# A nanobody against a ChrR-like cupin domain-containing protein

## The starting design and its footprint

The starting design was a nanobody set against a helix and neighbouring loop of a ChrR-like cupin domain-containing protein from Gammaproteobacteria. Nothing here was measured: the structures were predicted, and every statement about binding was inferred from them.

Target sequence: MMTNEAKFHPTAEQLGGFARGTLTAGMNVVVSAHVELCDDCRGKISSLEAEAAAEMLQEIPEARPSNKEFSSMVDSIVNHPQMQLNEQGSDSVTKIHMLEHSVSLPKVLVKVASEGLVWKKLAGGINQASVTLDDQTQCEFLYMKPGSQVPVHKHQGSEVTLVLDGSFSDELGHYKQSDFVVRTASDMHQPASEEGCLCFAVLDSPLTFTKGLARLLNPFIRYRFRRATAAASL

Starting nanobody: EVQLVESGGGLVQTGGSLRLSCTASGSISSFNAMGWYRQVPGTQYELVAGITSNGALIYEDSVKGRFTISRDNAKNTLYLQMNSLKPEDTGMYYCAGIQFSLGRISWGQGTQVTVSS

The predicted pose of the binder on its target:
């Protein structure tokens, strides 16, 4: 669908987990969204799925199974919303409240946003709309206004950011639409966006600000993360 | 739901050939993998040959070099070309396909292959 060549992709582990259905719902959604935008990763997922199906062929039991019996086993291995969403030539255009223009979103994210996003303003020209997908990750749409910066921070775990519109930069590179940016516990960075950026982010731990007055926000950031993940635990 | 129907079985002499066909009621491109199984009544099913959507091939050791699996997406048909047949190849042959995204396996009714001495 998208013809832009993404330069930053999910890791081999993330793609493998996606193909086998072992990712959290938040991670599954963000990988699925990237796969809709990236032909290379779509091809890798197709190959991994073929390998998994070959293994299933070799493991069929001694009696001919019914479709119902086998379906429950496969459901535990495969969870690929994008298989239902891999329609060619279809991008959903939607209106994001914080933007003055329509944005083409991957179908899985249109569905995630379908009941409306509630935007909150954060420091530094950053706007956030949280979504609840599971009890292990904090999932959110982020809009960085033109000229905005996030204070220098580091991660306690993993952060994944998929660029949906516009671009942002940090010390390691410049990231545009379709780029899937992975940061881990050892990374410290300060994202900035000159032109503005709409992103979808998935975090498995709260951020820690490491410089300046922004360190005063760390208790609120940890509280916010706990609240976001607790909301999924019904 | 895609249904699979086998054909092409029959009685053949040792050393002969048969070509099995498995025709789908829908597109076989929806299957991530397809395969042929065989069973002598009262025994376990044995995977004879398999093919993935990316063209990878699987053969049971005793049929390598004698059997060839192939698929024709335009005709929605899976084939098993069986050459140099032996009495040990006698059995009921079944076609199966895996639709990974749907968590479903489709399974045919079978076609009999009998190889006489």
């Amino acid at each position: 669908m998208m013809t832009n060549e993404a330069k930053f992709h999910p890791t081999a582990e993330q793609l493998g987990g996606f193909a086998r259905g072992t990712l959290t719902a938040g991670m599954n959604v963000v990988v699925s969204a990237h796969v809709e935008l990236c032909d290379d990763c779509r091809g890798k997922i197709s190959s991994l799925e073929a390998e998994a199906a070959a293994e299933m062929l070799q493991e069929i039991p001694e009696a001919r199974p019914s479709n119902k019996e086998f379906s429950s086993m496969v459901d535990s291995i495969v969870n690929h919303p994008q298989m239902q969403l891999n329609e060619q030539g279809s991008d959903s255009v939607t209106k994001i409240h914080m933007l003055e223009h329509s944005v083409s979103l991957p179908k899985v994210l249109v569905k995630v946003a379908s009941e409306g996003l509630v935007w909150k303003k954060l420091a530094g020209g950053i706007n956030q709309a949280s979504v609840t997908l599971d009890d292990q990750t904090q999932c959110e749409f982020l809009y960085m206004k033109p000229g905005s910066q996030v204070p220098v921070h580091k991660h306690q775990g993993s952060e994944v950011t998929l660029v949906l519109d516009g671009s942002f930069s940090d010390e390691l590179g410049h990231y545009k639409q379709s780029d899937f940016v992975v940061r881990t516990a050892s990374d410290m960075h300060q994202p900035a966006s000159e032109e503005g950026c709409l992103c979808f982010a998935v975090l498995d731990s709260p951020l820690t600000f490491t410089k300046g007055l922004a360190r005063l926000l760390n208790p609120f950031i940890r509280y916010r993360f706990r609240r976001a993940t607790a909301a999924a635990s019904l | 739901e895609v249904q699979l129907v086998e054909s092409g079985g029959g009685l053949v002499q040792t050393g002969g050939s048969l070509r099995l066909s498995c025709t789908a009621s829908g597109s076989i491109s929806s299957f991530n993998a397809m395969g042929w199984y065989r069973q002598v009544p009262g025994t376990q099913y044995e995977l004879v040959a398999g093919i993935t959507s990316n063209g990878a091939l699987i053969y049971e050791d005793s049929v390598k070099g004698r059997f060839t699996i192939s698929r024709d997406n335009a005709k929605n048909t899976l084939y098993l070309q069986m050459n140099s047949l032996k009495p040990e190849d006698t059995g009921m042959y079944y076609c199966a396909g895996i639709q990974f995204s749907l968590g479903r396996i489709s399974w045919g009714q079978g076609t009999q292959v009998t190889v006489s001495s």

Residues are numbered sequentially along each chain, without an antibody numbering scheme.

The binder's Ala33 (CDR1), Ile98 (CDR3), and framework Tyr37 and Leu47 gathered around target Leu57, with Tyr37 also hydrogen-bonding to its backbone. In CDR2, Thr52 and Ile58 lay against target Ala50 and Ala54, respectively. In CDR3, Phe100 covered target Glu49, Ala52 and Met56, while Ile105 met target Phe70. Framework Tyr45, Tyr94 and Trp107 flanked target Arg64.

Each variant was built on the template, the best design up to that point, and compared with it. All changes were in the binder.

## The helix face and its rim

Ile98Glu + Phe100Tyr, both in CDR3, was expected to hurt. Ile98 had rested on target Ala53, Met56 and Leu57, beside Phe100, but the variant could not be placed with confidence. Burying a carboxylate on such a nonpolar patch probably carried a cost, although the added tyrosine hydroxyl may also have mattered.

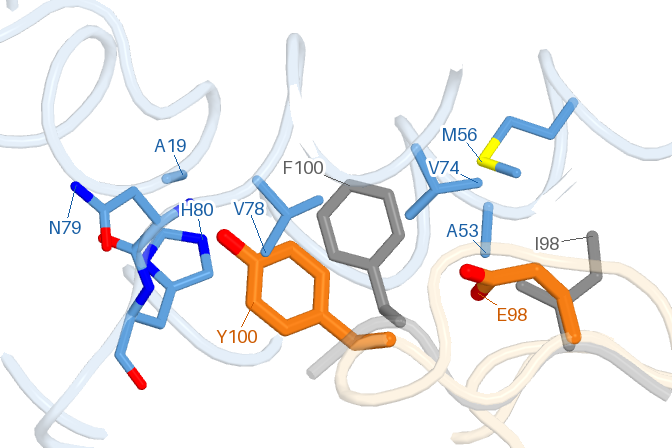
Ile98Glu + Phe100Tyr overlaid on the template's pose near target Ala53, Met56 and Val74, with old side chains gray, new ones orange and target residues blue. These views use one predicted model apiece and draw its polar contacts as dashes; the discussion ignores those that don't recur across predictions.

Gly35Trp, in CDR1, weakened the modelled interaction. The glycine had only grazed target Leu57, and with tryptophan no reliable pose emerged. The apparent gap beside that leucine was probably too small for an indole ring.

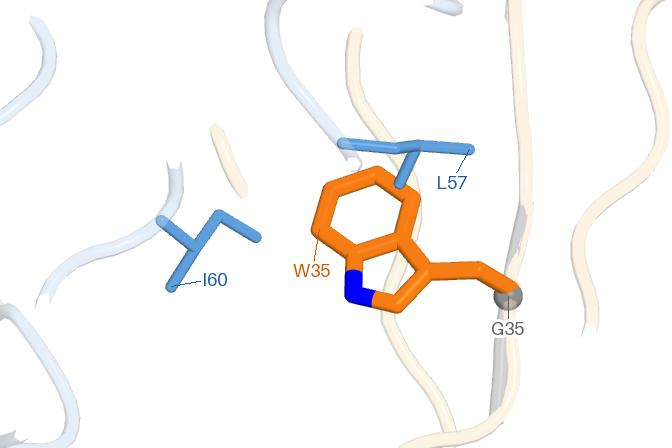
Gly35Trp overlaid on the template's pose, with target Leu57 and Ile60.

With Asn54Ile in CDR2 and Gly103Pro in CDR3, the modelled interaction got weaker. Asn54 had brushed target Ser47 and Ala50, and Gly103 had lain lightly against target Phe70, Ser71 and Val74. The variant's placement was uncertain. Proline may have restricted a bend that the loop needed, but the two changes could not be separated.

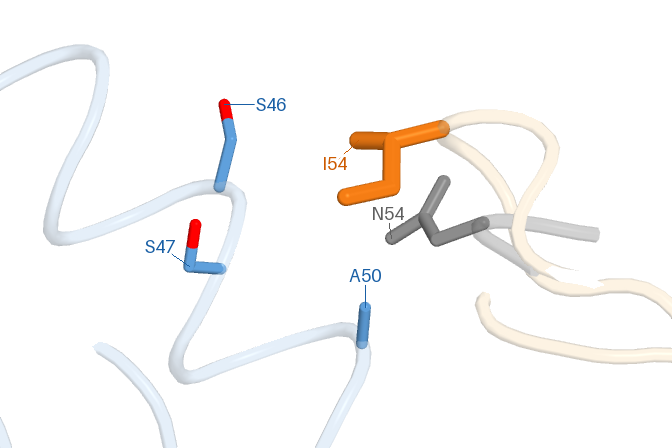
Asn54Ile beside target Ser46, Ser47 and Ala50.

Asn32Lys + Ser106Asn, in CDR1 and CDR3, left the modelled interaction about the same. Where Asn32 had skimmed the helix, lysine lay against target Glu49 and formed a salt bridge with it. Position 106 lost its faint contact with target Asn67, while Tyr37 and Trp107 picked up target Pro61. An exposed salt bridge often earns little, because both charges were already well served by water, and that may have been true here. The starting design remained the template.

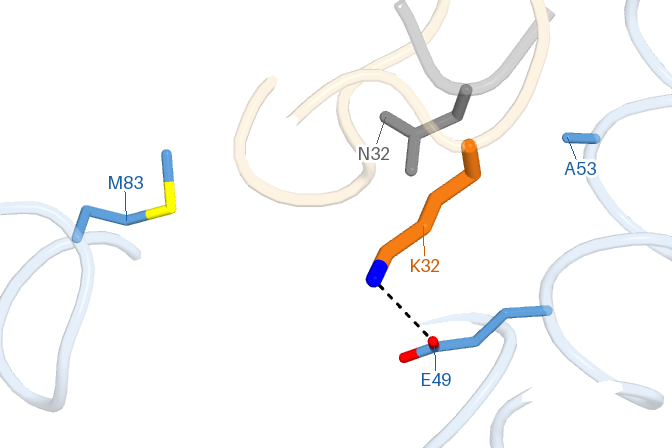
Asn32Lys with target Glu49, Ala53 and Met83.

Gly35Thr + Gly50Glu + Arg104Leu, one change in each CDR, was expected to hurt. Both glycines had sat at the edge of target Leu57, and Arg104 had made only slight contact with target Asn67. No dependable complex was predicted. The new side chains at 35 and 50 may have crowded the leucine, one of them bringing a charge close to it.

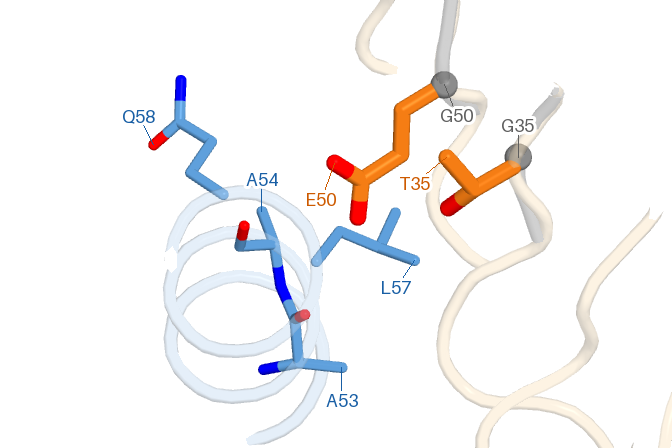
Gly35Thr + Gly50Glu overlaid on the template's pose, with target Ala53, Ala54, Leu57 and Gln58.

The modelled interaction weakened with Thr52Tyr + Ser101Leu + Ser106Tyr. Thr52 of CDR2 had fitted against target Ala50, while the two CDR3 serines had just reached target Val78 and Asn67. All three side chains grew, and the binding position became unclear. Tyrosine may have been too large to sit over Ala50, though no change was tested alone.

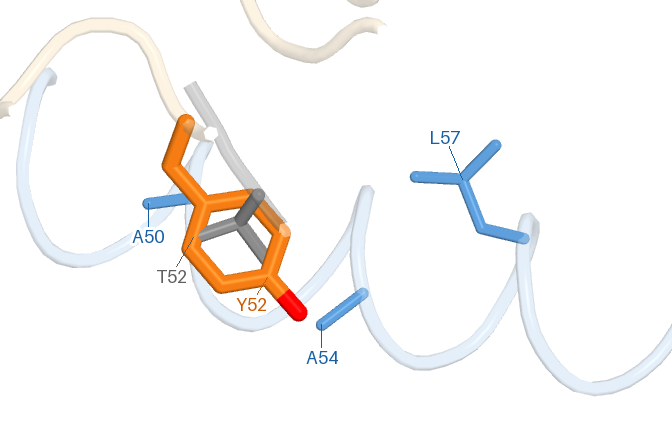
Thr52Tyr near target Ala50, Ala54 and Leu57.

## The patch around target Glu49 and Ala53

Phe100Leu, in CDR3, was expected to help. Leucine kept the contact with target Glu49, gave up those with target Ala52 and Met56, and settled on target Ala53. Elsewhere, Trp107 gained target Pro61. The branched side chain may have seated differently on the helix, but the contacts did not clearly explain the gain. This variant became the template.

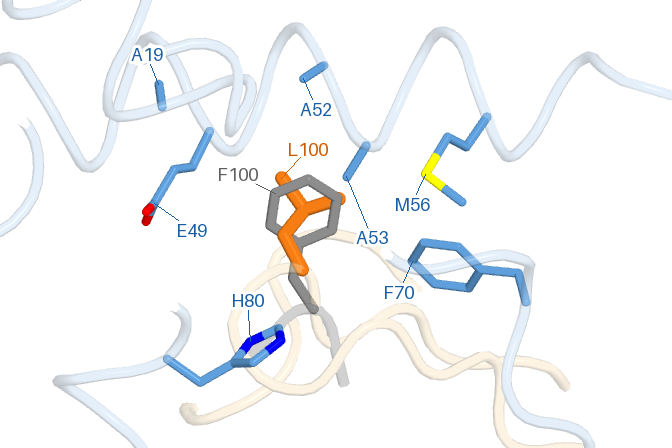
Phe100Leu among target Glu49, Ala52, Ala53 and Met56.

Asn32Tyr, in CDR1, made the modelled interaction much weaker. In this template Asn32 rested against target Glu49, and the tyrosine variant found no convincing pose. Since a flexible lysine had been tolerated here earlier, the rigid, broad ring seemed a likelier problem than length alone.

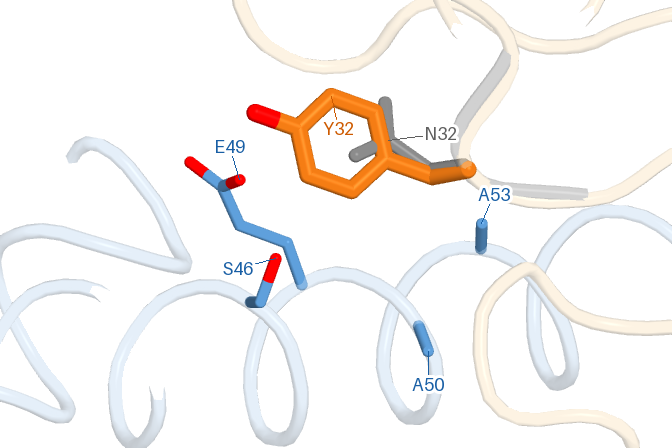
Asn32Tyr overlaid on the template's pose, with target Glu49, Ala50 and Ala53.

Ile98Asn, in CDR3, was expected to hurt badly. Isoleucine had covered target Ala53, Met56 and Leu57, whereas asparagine left the complex poorly defined. Those target side chains offered an amide little to hydrogen-bond with. Together with the earlier glutamate variant, this single change suggested that position 98 needed to be nonpolar.

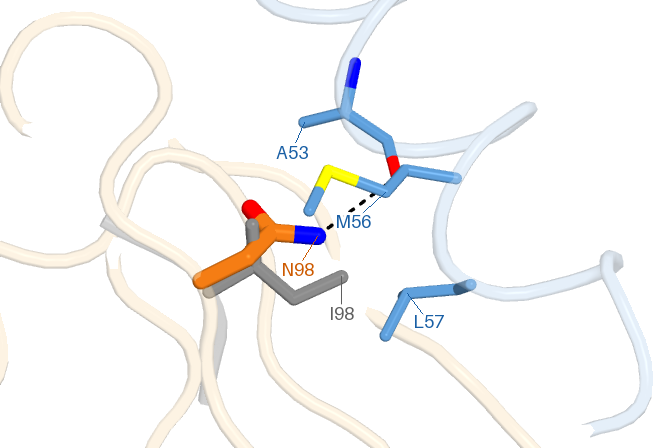
Ile98Asn facing target Ala53, Met56 and Leu57.

## CDR3 between target Ala19 and Phe70

Leu100Trp + Gly103Arg strengthened the modelled interaction. Tryptophan kept leucine's contacts with target Glu49 and Ala53, extended to target Ala52, Met56 and Val74, and hydrogen-bonded to the backbone of target Ala19. An indole suits such a site, since it offers both a broad nonpolar face and an NH donor. Arg103 gave up glycine's backbone hydrogen bond with target Phe70 and lay along target Ser71 and Val74.

Ile98 also reached target Phe70, and the backbone of Ile105 bonded to target Asn67, while Tyr45 and Trp107 left target Pro61. This variant alone could not divide the credit between its changes, and both were carried forward.

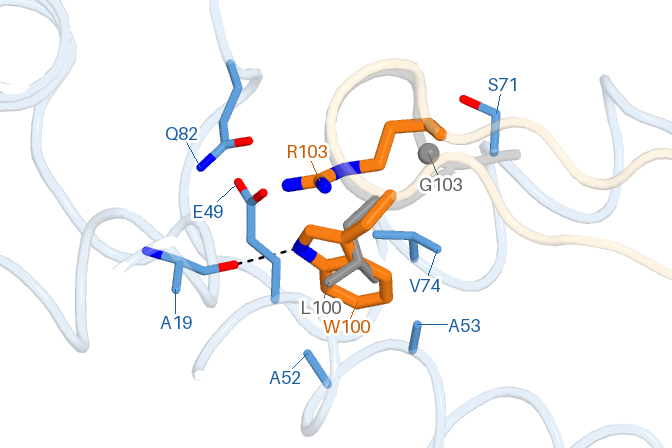
Leu100Trp + Gly103Arg with target Ala19, Glu49, Ala52, Ala53, Ser71 and Val74.

With Ile98Val + Ser101His + Arg104His, the modelled interaction got stronger. Valine held on to target Ala53 and Leu57 but no longer reached target Met56 or Phe70. His101 made no consistent target contact, and His104 only brushed target Met56 and Phe70.

The pose shifted, however. Ile105 took over contact with target Met56 and lost its bond to target Asn67, Tyr45 returned to target Pro61, and Arg103 left target Val74 to hydrogen-bond with the backbone of target Arg20. The gain may have come from this reseating rather than from any one new side chain. All three changes entered the template.

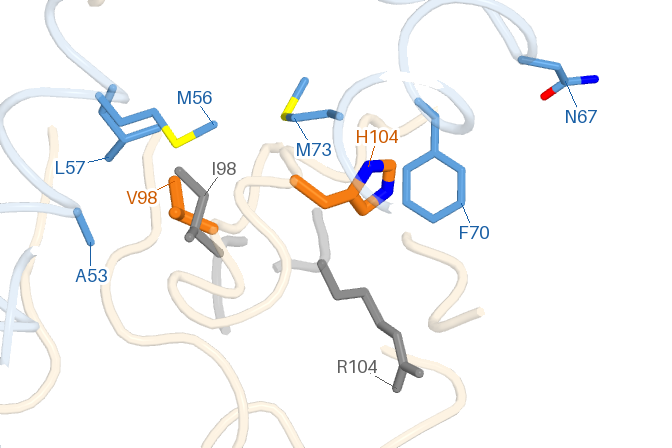
Ile98Val + Arg104His near target Ala53, Met56, Leu57, Asn67 and Phe70.

Trp100Leu, a return to the earlier residue, weakened the modelled interaction sharply. Leucine touched target Glu49 and Ala52, but lost the hydrogen bond to target Ala19 and the packing against target Arg20, Ala53 and Met56. New contacts from Asn54 to target Ala50 and from Val98 to target Met56 did not compensate. This change isolated the value of Trp100 in this template, which probably lay in its reach and its hydrogen bond together.

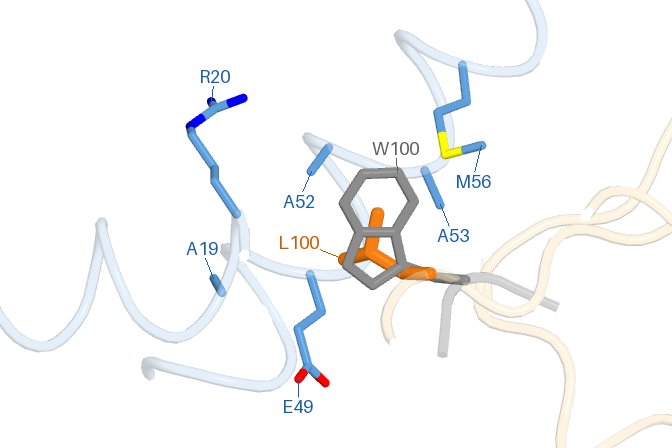
Trp100Leu with target Ala19, Arg20, Glu49, Ala52, Ala53 and Met56.

Ser53Asp + Ile58Glu + Arg103Lys, spanning CDR2 and CDR3, was expected to hurt considerably. Asp53, like serine, hardly met target Ala50. Glu58 lost isoleucine's packing on target Ala54 and only grazed target Gln58. Lys103 kept the positive charge but not the hydrogen bond to target Arg20. Although His101 gained a hydrogen bond to target Glu49, the lost packing, the lost backbone bond or the added negative charge near an acidic helix could each have outweighed it.

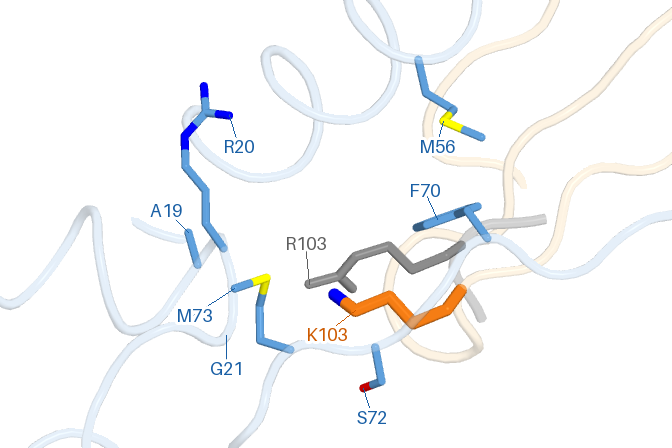
Arg103Lys near target Ala19, Arg20, Gly21 and Phe70.

## CDR1 over target Ala53 and Leu57

The modelled interaction became far weaker with Ala33Trp + Trp100Phe + His104Ile. Ala33 had sat directly on target Ala53 and Leu57, Trp100 had bridged the helix and target Ala19, and His104 had been peripheral. The variant had no trustworthy pose. Tryptophan at 33 probably lacked room, and phenylalanine at 100 had no side-chain donor for the hydrogen bond, so either could have contributed.

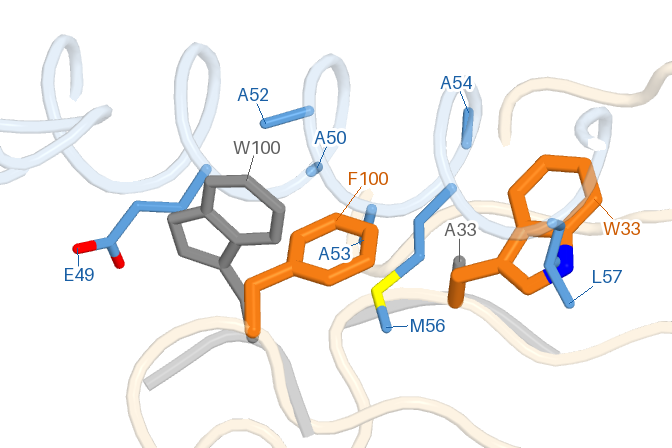
Ala33Trp + Trp100Phe overlaid on the template's pose, with target Glu49, Ala53, Met56 and Leu57.

Ala33Gln + Val98Ile was also expected to hurt a great deal. Both original residues had rested on target Ala53 and Leu57, and the enlarged pair yielded no clear binding arrangement. Isoleucine had served at 98 in earlier templates, making the longer, polar glutamine the stronger suspect, although the shifted pose might also have left less space for isoleucine.

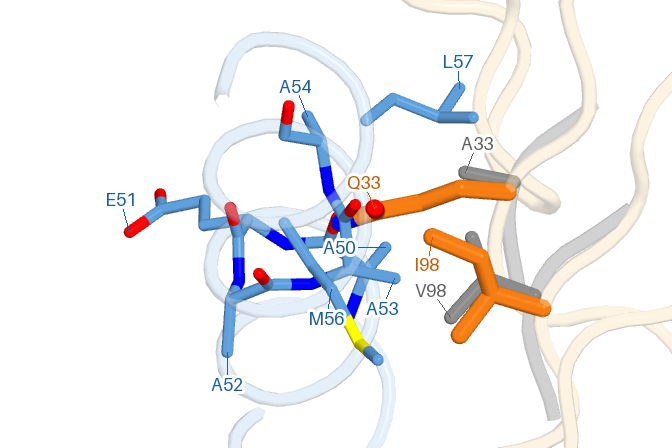
Ala33Gln + Val98Ile overlaid on the template's pose, with target Ala53, Ala54, Met56 and Leu57.

Ala33Val alone made the modelled interaction much weaker. Valine kept target Ala53 and Leu57 and added target Ala54, and CDR3 gained contacts with target Asn67, Phe70 and Val74. Meanwhile, Ile58 lost target Ala54 and Trp107 lost target Pro61. The contacts did not fully account for so large a drop, but even two extra methyl groups may have levered the binder out of a close fit.

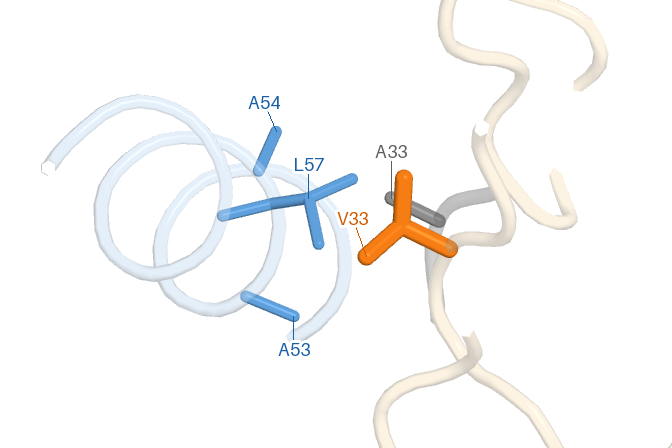
Ala33Val against target Ala53, Ala54 and Leu57.

Gly35Tyr was expected to hurt severely. Glycine had sat just within reach of target Leu57, and with tyrosine the binder could not be reliably positioned. As with tryptophan and the threonine-containing variant, the likeliest reading was that the absence of a side chain made room for the leucine.

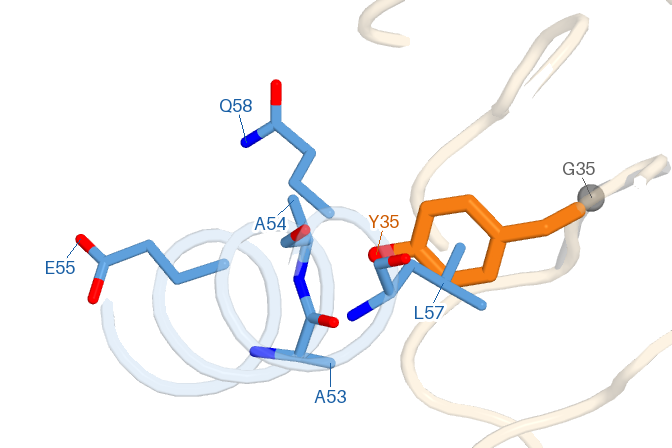
Gly35Tyr overlaid on the template's pose, with target Ala53, Ala54, Leu57 and Gln58.

## The whole interface

The best design overall carried Ile98Val + Phe100Trp + Ser101His + Gly103Arg + Arg104His relative to the start, all in CDR3. Its modelled interaction was far stronger than that of the starting design, though the predicted interface was only moderately confident.

Final nanobody: EVQLVESGGGLVQTGGSLRLSCTASGSISSFNAMGWYRQVPGTQYELVAGITSNGALIYEDSVKGRFTISRDNAKNTLYLQMNSLKPEDTGMYYCAGVQWHLRHISWGQGTQVTVSS

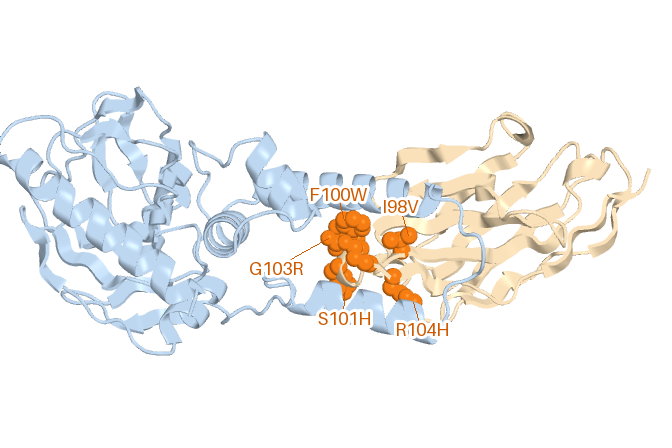
The final complex, with the target pale blue, the binder pale orange and the side chains that differ from the start as orange spheres.

## What the target wants from a binder

The predictions favored a close, largely nonpolar fit around target Ala53 and Leu57. That meant alanine at binder position 33, glycine at 35, and a compact hydrophobic residue at 98, where valine and isoleucine each appeared in templates. At 100 they favored tryptophan, which spanned the helix from target Glu49 to Met56 and bonded to the backbone of target Ala19.

Arg103, bonded to the backbone of target Arg20, and Thr52 and Ile58, resting on the helix's alanines, belonged to the favored arrangement, but their contributions were never isolated. Framework Tyr37 and Leu47 around target Leu57, and Tyr45, Tyr94 and Trp107 around target Arg64, completed the main contacts and were never varied.

The predictions disfavored added bulk at 33 and 35, tyrosine at 32, and polar side chains at 98. They showed no net benefit for the variant with a salt bridge to target Glu49. Above all, they favored leaving room for the target's helix while gripping it from CDR3.